The starting design was a nanobody set against a ferredoxin from a Calditrichota bacterium.

Target sequence: MDPASFYYYFKIVMKKFNVTLILPDEKQYTLQVPEDQHILDIALKAGIDLPYSCLQGWCLSCAAKIIRGTINQEDSLRYFEEDRKEGFALLCTGKPESDLVLRTHANEEMRNSRQKLKLPHPKGKWGH

Starting nanobody sequence: QVQLQESGGGLVQAGGSLRLSCAASGYTVSSLFMGWYRQAPGKEREFVAAISQSGNTIYADSVKGRFTISRDNAKNTVYLQMNSLKPEDTAVYYCAALKDRRSDRLYWGQGTQVTVSS

Predicted complex (target, then binder):
Amino acid sequence: MDPASFYYYFKIVMKKFNVTLILPDEKQYTLQVPEDQHILDIALKAGIDLPYSCLQGWCLSCAAKIIRGTINQEDSLRYFEEDRKEGFALLCTGKPESDLVLRTHANEEMRNSRQKLKLPHPKGKWGH
Amino acid sequence: QVQLQESGGGLVQAGGSLRLSCAASGYTVSSLFMGWYRQAPGKEREFVAAISQSGNTIYADSVKGRFTISRDNAKNTVYLQMNSLKPEDTAVYYCAALKDRRSDRLYWGQGTQVTVSS
Repeated sequence: MDPASFYYYFKIVMKKFNVTLILPDEKQYTLQVPEDQHILDIALKAGIDLPYSCLQGWCLSCAAKIIRGTINQEDSLRYFEEDRKEGFALLCTGKPESDLVLRTHANEEMRNSRQKLKLPHPKGKWGH
Repeated sequence: QVQLQESGGGLVQAGGSLRLSCAASGYTVSSLFMGWYRQAPGKEREFVAAISQSGNTIYADSVKGRFTISRDNAKNTVYLQMNSLKPEDTAVYYCAALKDRRSDRLYWGQGTQVTVSS
């Protein structure tokens, strides 16, 4: 089967969501992110300087705090339900399920949450 | 990895109805672009219908108005309701899923036979 044929139909009906990123300097960017794409990938292509390392959803470098909306994290190697309940997202593996407002650079905050909950809390680089 | 299993095929008289099911594992069905293709003997596999992650649907012209694609997230299953069946609908029906554009990969079920008699 030709994957381009099925992808052709997806492109006709796919939805894009408005994803607003709030950076520490209070600068805000709003991106249109297709429902099947990772937020970090789109942000980097748009020239927004965001932290990342593993790109696989475990090192916490790309962590953000969810202000509004829902996000799919099924591509993440180490994302726990407790993280969702505490309002964290990993941008490198996150796909929007709605319009989103996210506060970026939340790696220390997420690490502290993981520590309090006795979950793995790597220090942002290759499982440190 | 996504695994897909179709069911619900069978023999039906023209004008009748069948509902096909595609149970998924590995990912939630609402996180995948999912659909149906069919292949009659001696013919190329052709698109039937699909449903996007956000629930938007698209149908081949030959089935529009007769077939309805839907899903049940609780059962992690996508359905194809086939009404007003015609002998021309006779084919093996395959469930397909596309996780994202980066994989450049489709996932397929093994297929289920639908036979529509005159």

Residues are numbered sequentially along each chain, not by an antibody scheme. All structures were modeled, and every effect on binding was a computational judgment of the predicted interface rather than a measurement.

The nanobody lay across the target's N-terminal helix and nearby loops. Its Phe33 (CDR1), Ile58 (CDR2), Leu98 (CDR3) and framework Phe47 covered a hydrophobic face formed by target Phe6, Tyr7, Tyr9, Phe10, Ile12 and Val13. At the polar margins, CDR1 hydrogen-bonded to target Glu74 and Asp75, and CDR2 to Glu35. Below, mutated positions are always the binder's, and the residues they contact are the target's.

The first variant changed Phe33 to Met and Arg101 to Ser. Phe33 had rested against Phe6, Tyr9, Phe10 and Val13, and Arg101, in CDR3, against Tyr7 and Gln37. With both mutations, the complex was predicted to form far less readily. Met33 kept only Phe10 of the old partners and reached Tyr7 and Asp36 instead, while Ser101 made a backbone hydrogen bond with Asp36. A flexible chain may cover the helix less well than a ring, though neither mutation was tested alone.

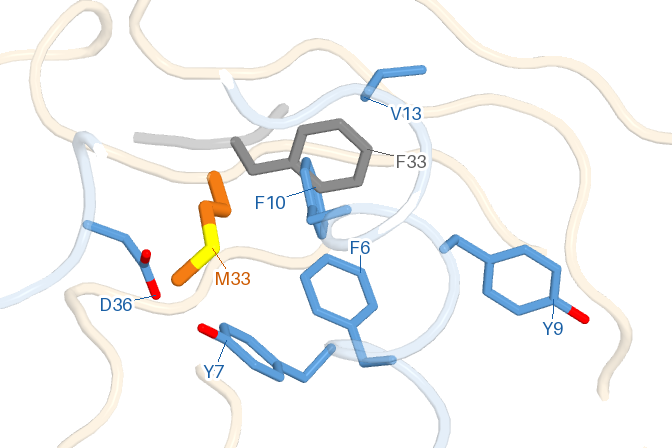
Phe33 to Met near target Phe6, Tyr9, Phe10 and Val13, with the old side chain gray, the new one orange and target residues blue. In every panel, a dashed line is a polar contact in that particular model; the text counts only contacts that most of the models share.

The second variant paired Ser31 to Thr with Arg101 to Tyr. Ser31, in CDR1, had hydrogen-bonded to Glu74, and Arg101 had lain along Tyr7 and Gln37. When the pair was modeled, the complex was strongly destabilized. Tyr101 kept those contacts and added hydrogen bonds to Asp41 and the His38 backbone. However, Thr31 only grazed Glu74, and binder Tyr27 and Thr28 lost bonds to the same acidic loop, which may have outweighed the additions.

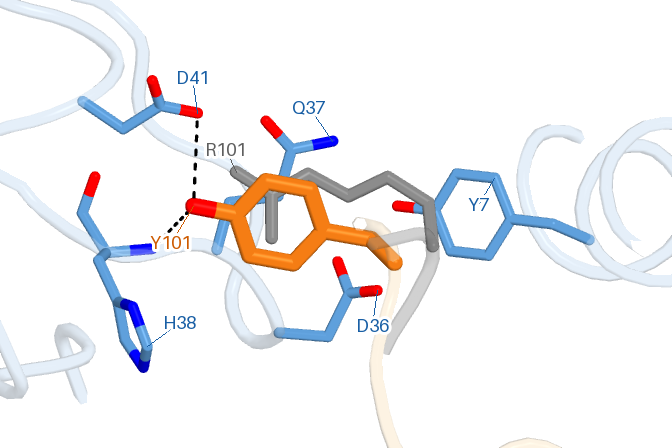
Arg101 to Tyr beside target Tyr7, Gln37, His38 and Asp41.

The third variant took Phe33, on the helix face, to Trp, and Arg101, next to Tyr7 and Gln37, to Asn. The computed verdict was a large loss. The model could not place the binder reliably, so no new contacts could be read. The bulkier indole may have fitted the helix poorly.

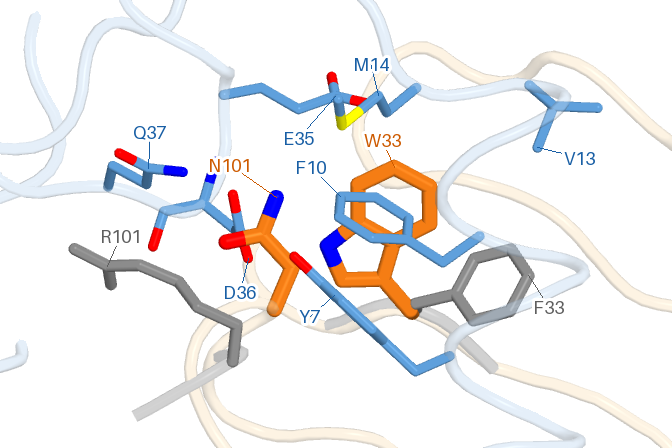
Phe33 to Trp and Arg101 to Asn, laid onto the earlier pose, near target Tyr7, Phe10, Val13 and Gln37.

The fourth variant made two changes in CDR1, Ser31 to Asn and Gly35 to Asn. Ser31 had bonded to Glu74, whereas Gly35 had only brushed Phe6. With these mutations, the binder was expected to bind much less tightly. No dependable pose emerged. One possibility is that a polar side chain at 35, where glycine had none, crowded the hydrophobic region around Phe6.

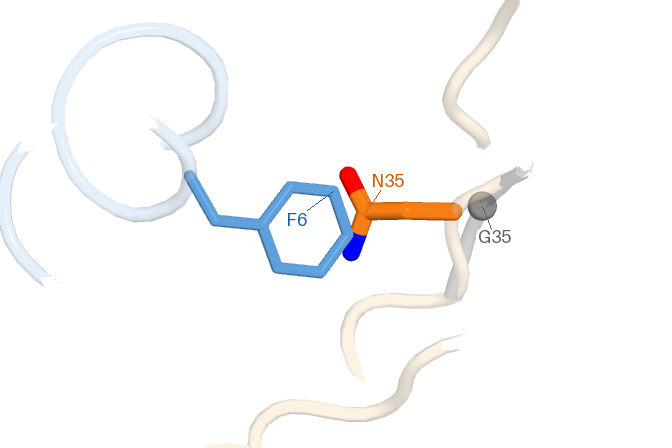
Gly35 to Asn, laid onto the earlier pose, next to target Phe6.

The fifth variant combined Ile58 to Phe with Arg102 to Tyr. Ile58 had nestled against Tyr9, Ile12 and Val13, and Arg102, in CDR3, had touched and hydrogen-bonded to His38. On evaluation, the pair severely hurt predicted binding. The binder's placement was uncertain, leaving the cause open, though a rigid ring may not fit where the branched isoleucine sat.

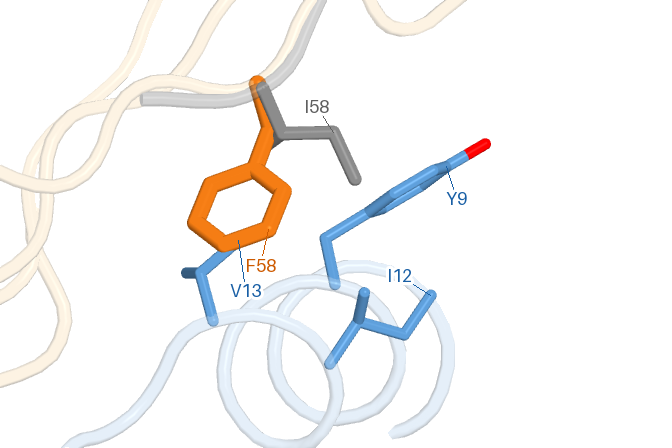
Ile58 to Phe, laid onto the earlier pose, with target Tyr9, Ile12 and Val13.

The sixth variant changed Leu98 to Phe and Arg101 to Ser. Leu98 had touched Phe6 and Tyr7, and Arg101 had touched Tyr7 and Gln37. Its predicted grip on the target was tighter than before, and it became the best design so far, with both mutations carried forward. Phe98 kept the leucine's contacts and extended to Phe10 and Asp36, while Ser101 hydrogen-bonded to Asp36 through backbone and side chain. The ring probably filled the aromatic patch more fully. Ser101 had also appeared in the first variant, so it did not ensure a gain by itself.

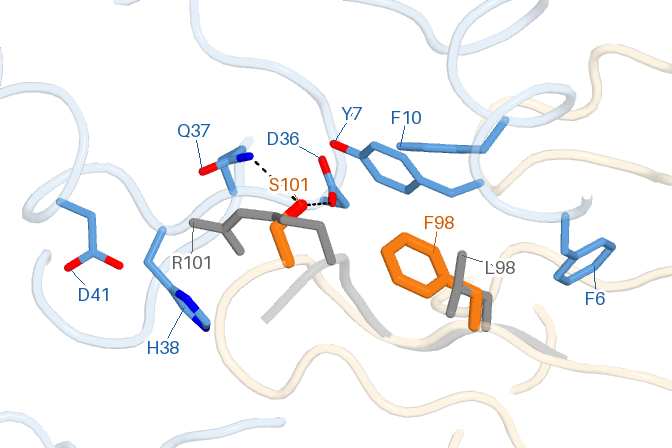
Leu98 to Phe and Arg101 to Ser among target Phe6, Tyr7, Phe10, Asp36 and Gln37.

The seventh variant introduced Tyr27 to Phe and Ser54 to Thr. Tyr27 had leaned on Glu74 and Asp75 and hydrogen-bonded to Asp75 and Lys95, while Ser54, in CDR2, had touched Lys15 and bonded to Glu35. With these changes, the complex was predicted to form much less readily. Thr54 preserved the Glu35 bonds, but Phe27 made no lasting contact, and binder Thr28 and Ser31 also lost bonds to the acidic loop. The tyrosine hydroxyl may have helped hold CDR1 there.

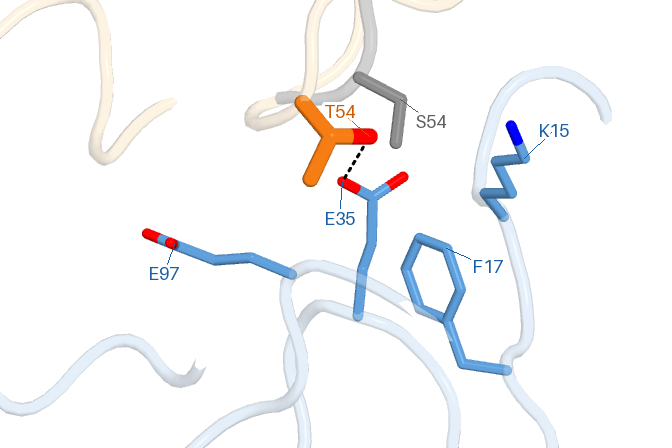
Ser54 to Thr with target Lys15, Phe17 and Glu35.

The eighth variant combined Phe33 to Met with Leu106 to Trp. Phe33 had spanned Phe6, Tyr9, Phe10 and Val13, and Leu106, in CDR3, had touched Pro3 and Phe6. In the model, the complex was destabilized. Met33 touched only Phe10 and Met14. Trp106 reached Phe6, Tyr7 and Phe10, while binder Ala96 and Phe98 lost Phe6, suggesting that the indole displaced existing packing rather than adding to it.

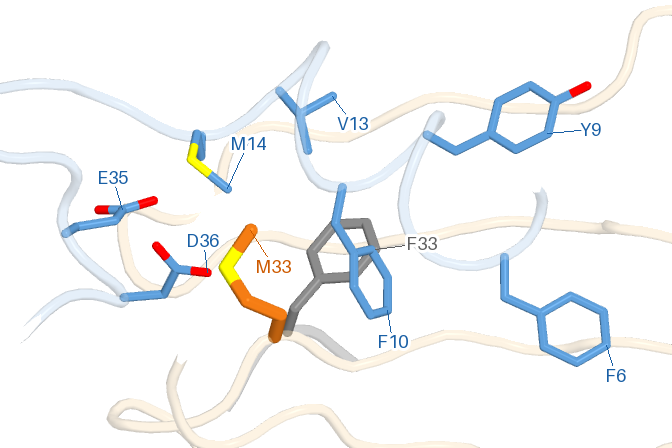
Phe33 to Met near target Phe6, Tyr9, Phe10, Val13 and Met14.

The ninth variant changed Phe33, against the helix, to Tyr, and Arg102 to Tyr. In the best design so far, Arg102 had engaged His38 and the Cys92 backbone and formed a salt bridge with Asp41. The predicted result was a heavy loss. No trustworthy pose was obtained. Burying a hydroxyl at 33 could have been costly, but Tyr102 was shared with the fifth variant and may also have contributed.

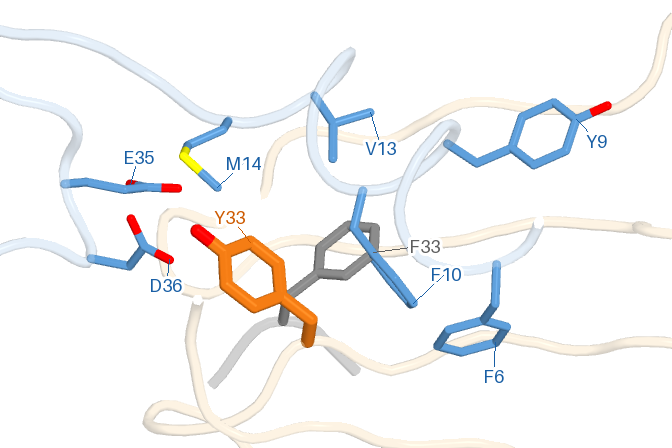
Phe33 to Tyr facing target Phe6, Tyr9, Phe10 and Val13.

The tenth variant changed Phe33 to Pro and returned Phe98 to Leu. Both rings had touched Phe6 and Phe10, with Phe33 also on Tyr9 and Val13, and Phe98 on Tyr7 and Asp36. The binder was now expected to bind far less tightly. The model settled on no clear arrangement. Removing both rings presumably left much of the helix uncovered, and proline may have strained the CDR1 backbone.

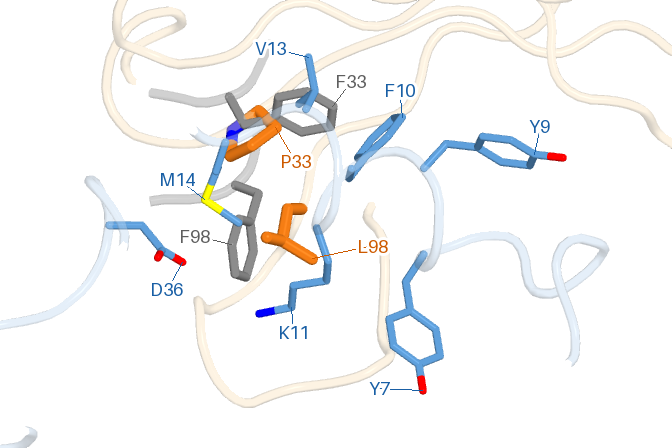
Phe33 to Pro and Phe98 to Leu near target Tyr7, Tyr9, Phe10 and Val13.

The eleventh variant paired Ser31 to His with Arg102 to Ser. Ser31 had hydrogen-bonded to Asn72 and Glu74, and Arg102 had held His38, Asp41 and the Cys92 backbone. When evaluated, the pair helped predicted binding, and both mutations were carried forward in the new best design so far. His31 kept the serine's bonds, added one to Glu97 and rested against Asn72. Ser102 merely skimmed Gln37, so the arginine's salt bridge was dispensable in this setting. The imidazole's longer reach into the acidic loops could explain the gain, although the two effects were not separated.

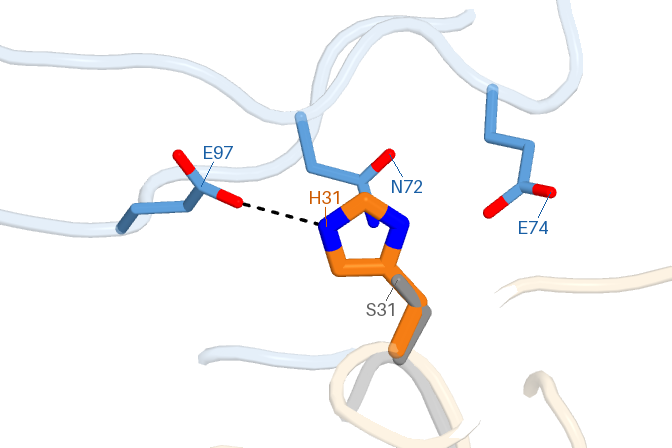
Ser31 to His with target Asn72, Glu74 and Glu97.

The twelfth variant introduced Tyr27 to Phe and Asn56 to Gln. Tyr27 had touched Glu74 and bonded to Asp75, and Asn56, in CDR2, had bonded to the Val13 backbone. Its modeled grip was far looser than before. The pose was too uncertain to interpret, but phenylalanine lacks the hydroxyl that reached Asp75, and the longer glutamine may have overshot the Val13 backbone.

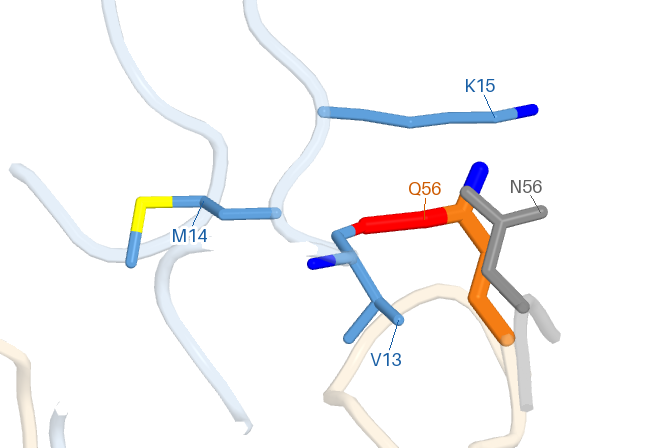
Asn56 to Gln beside target Val13, Met14 and Lys15.

The thirteenth variant changed Phe33 to Leu and Ser54 to Gly. Phe33 had covered the helix from Phe6 to Val13, and Ser54 had touched Lys15 and bonded to Glu35. The resulting complex was predicted to form far less readily. The binder shifted, with Leu33 touching only Phe10 and Met14, Gly54 keeping just its backbone bond to Glu35, and binder Phe98 leaving Phe6. Leucine, like methionine, seemed unable to reproduce the phenyl ring's fit.

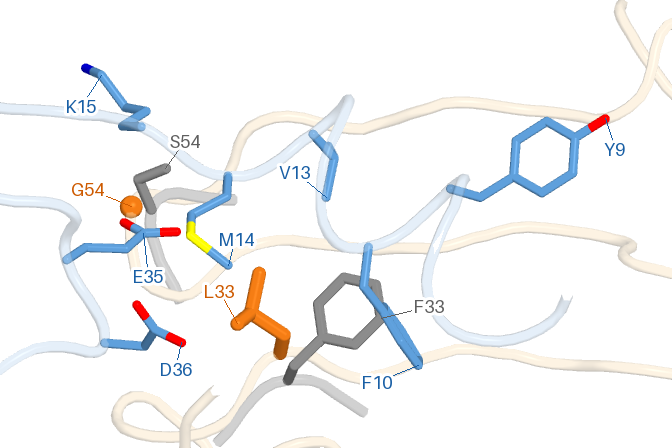
Phe33 to Leu and Ser54 to Gly near target Phe10, Met14, Lys15 and Glu35.

The fourteenth variant combined Phe98 to Met with Ser101 to Glu. Phe98 had lain against Phe6, Tyr7 and Phe10, and Ser101 had touched Tyr7 and Phe10 and bonded to Asp36. When this was modeled, the complex was greatly destabilized. No reliable placement was found. A carboxylate at 101 would plausibly repel Asp36, compounding the loss of aromatic packing at 98.

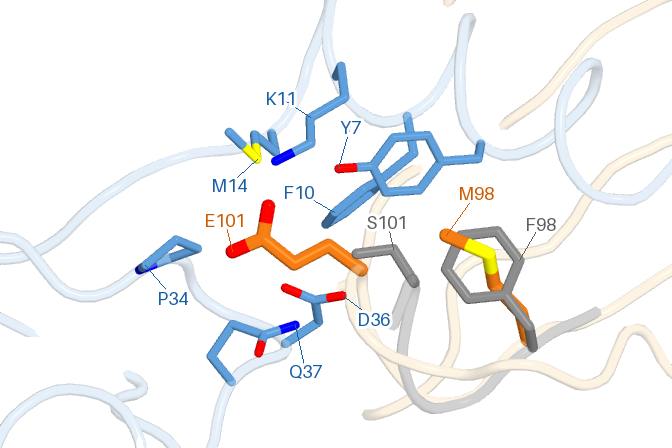
Phe98 to Met and Ser101 to Glu, laid onto the earlier pose, near target Tyr7, Phe10 and Asp36.

The fifteenth variant changed Tyr27 to Arg and Ala50 to Ile. Tyr27 had engaged Glu74 and Asp75, and Ala50, in CDR2, had sat at the edge of contact with Phe6. The computed verdict was a large loss. The model gave no convincing pose to explain it. Arginine's charge should suit the acidic loop, but it may not replace the tyrosine's shape, and isoleucine may have been too bulky beside the helix.

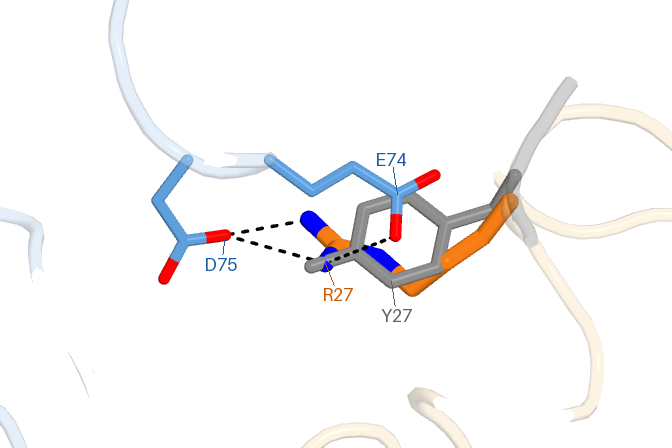
Tyr27 to Arg with target Glu74 and Asp75.

The best design overall was the eleventh variant, carrying Ser31 to His, Leu98 to Phe, Arg101 to Ser and Arg102 to Ser. Its interface was modeled with confidence, and it was predicted to bind better than the starting design.

Final nanobody sequence: QVQLQESGGGLVQAGGSLRLSCAASGYTVSHLFMGWYRQAPGKEREFVAAISQSGNTIYADSVKGRFTISRDNAKNTVYLQMNSLKPEDTAVYYCAAFKDSSSDRLYWGQGTQVTVSS

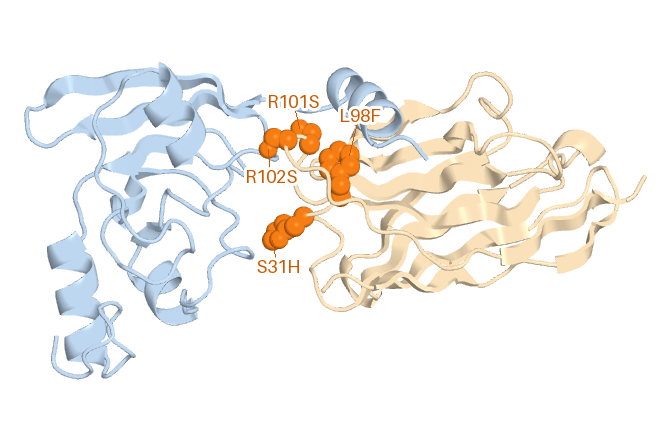
The whole final complex, with the target pale blue, the binder pale orange and side chains differing from the start as orange spheres.

Because mutations always came in pairs, preferences at single positions remained inferences. The predictions favored close hydrophobic cover of the target's helix around Phe6, Tyr7, Tyr9 and Phe10, provided by phenylalanines at binder positions 33 and 98 and supported by Phe47, Ile58 and Leu106. Every variant that replaced Phe33 scored worse, as did those adding bulk at 35, 50, 58 or 106.

Around that core, the predictions favored hydrogen-bonding side chains of suitable reach. These were binder Tyr27, Thr28 and His31 for the target's Asn72, Glu74, Asp75 and Glu97, binder Ser54 for Glu35, Asn56 for the Val13 backbone, and Ser101 for Asp36. Serine could stand in for arginine at both 101 and 102, despite the acidic surroundings. The changes to avoid, as modeled, were replacing Tyr27, crowding or uncovering the helix, putting tyrosine at 102 and placing a negative charge next to target Asp36.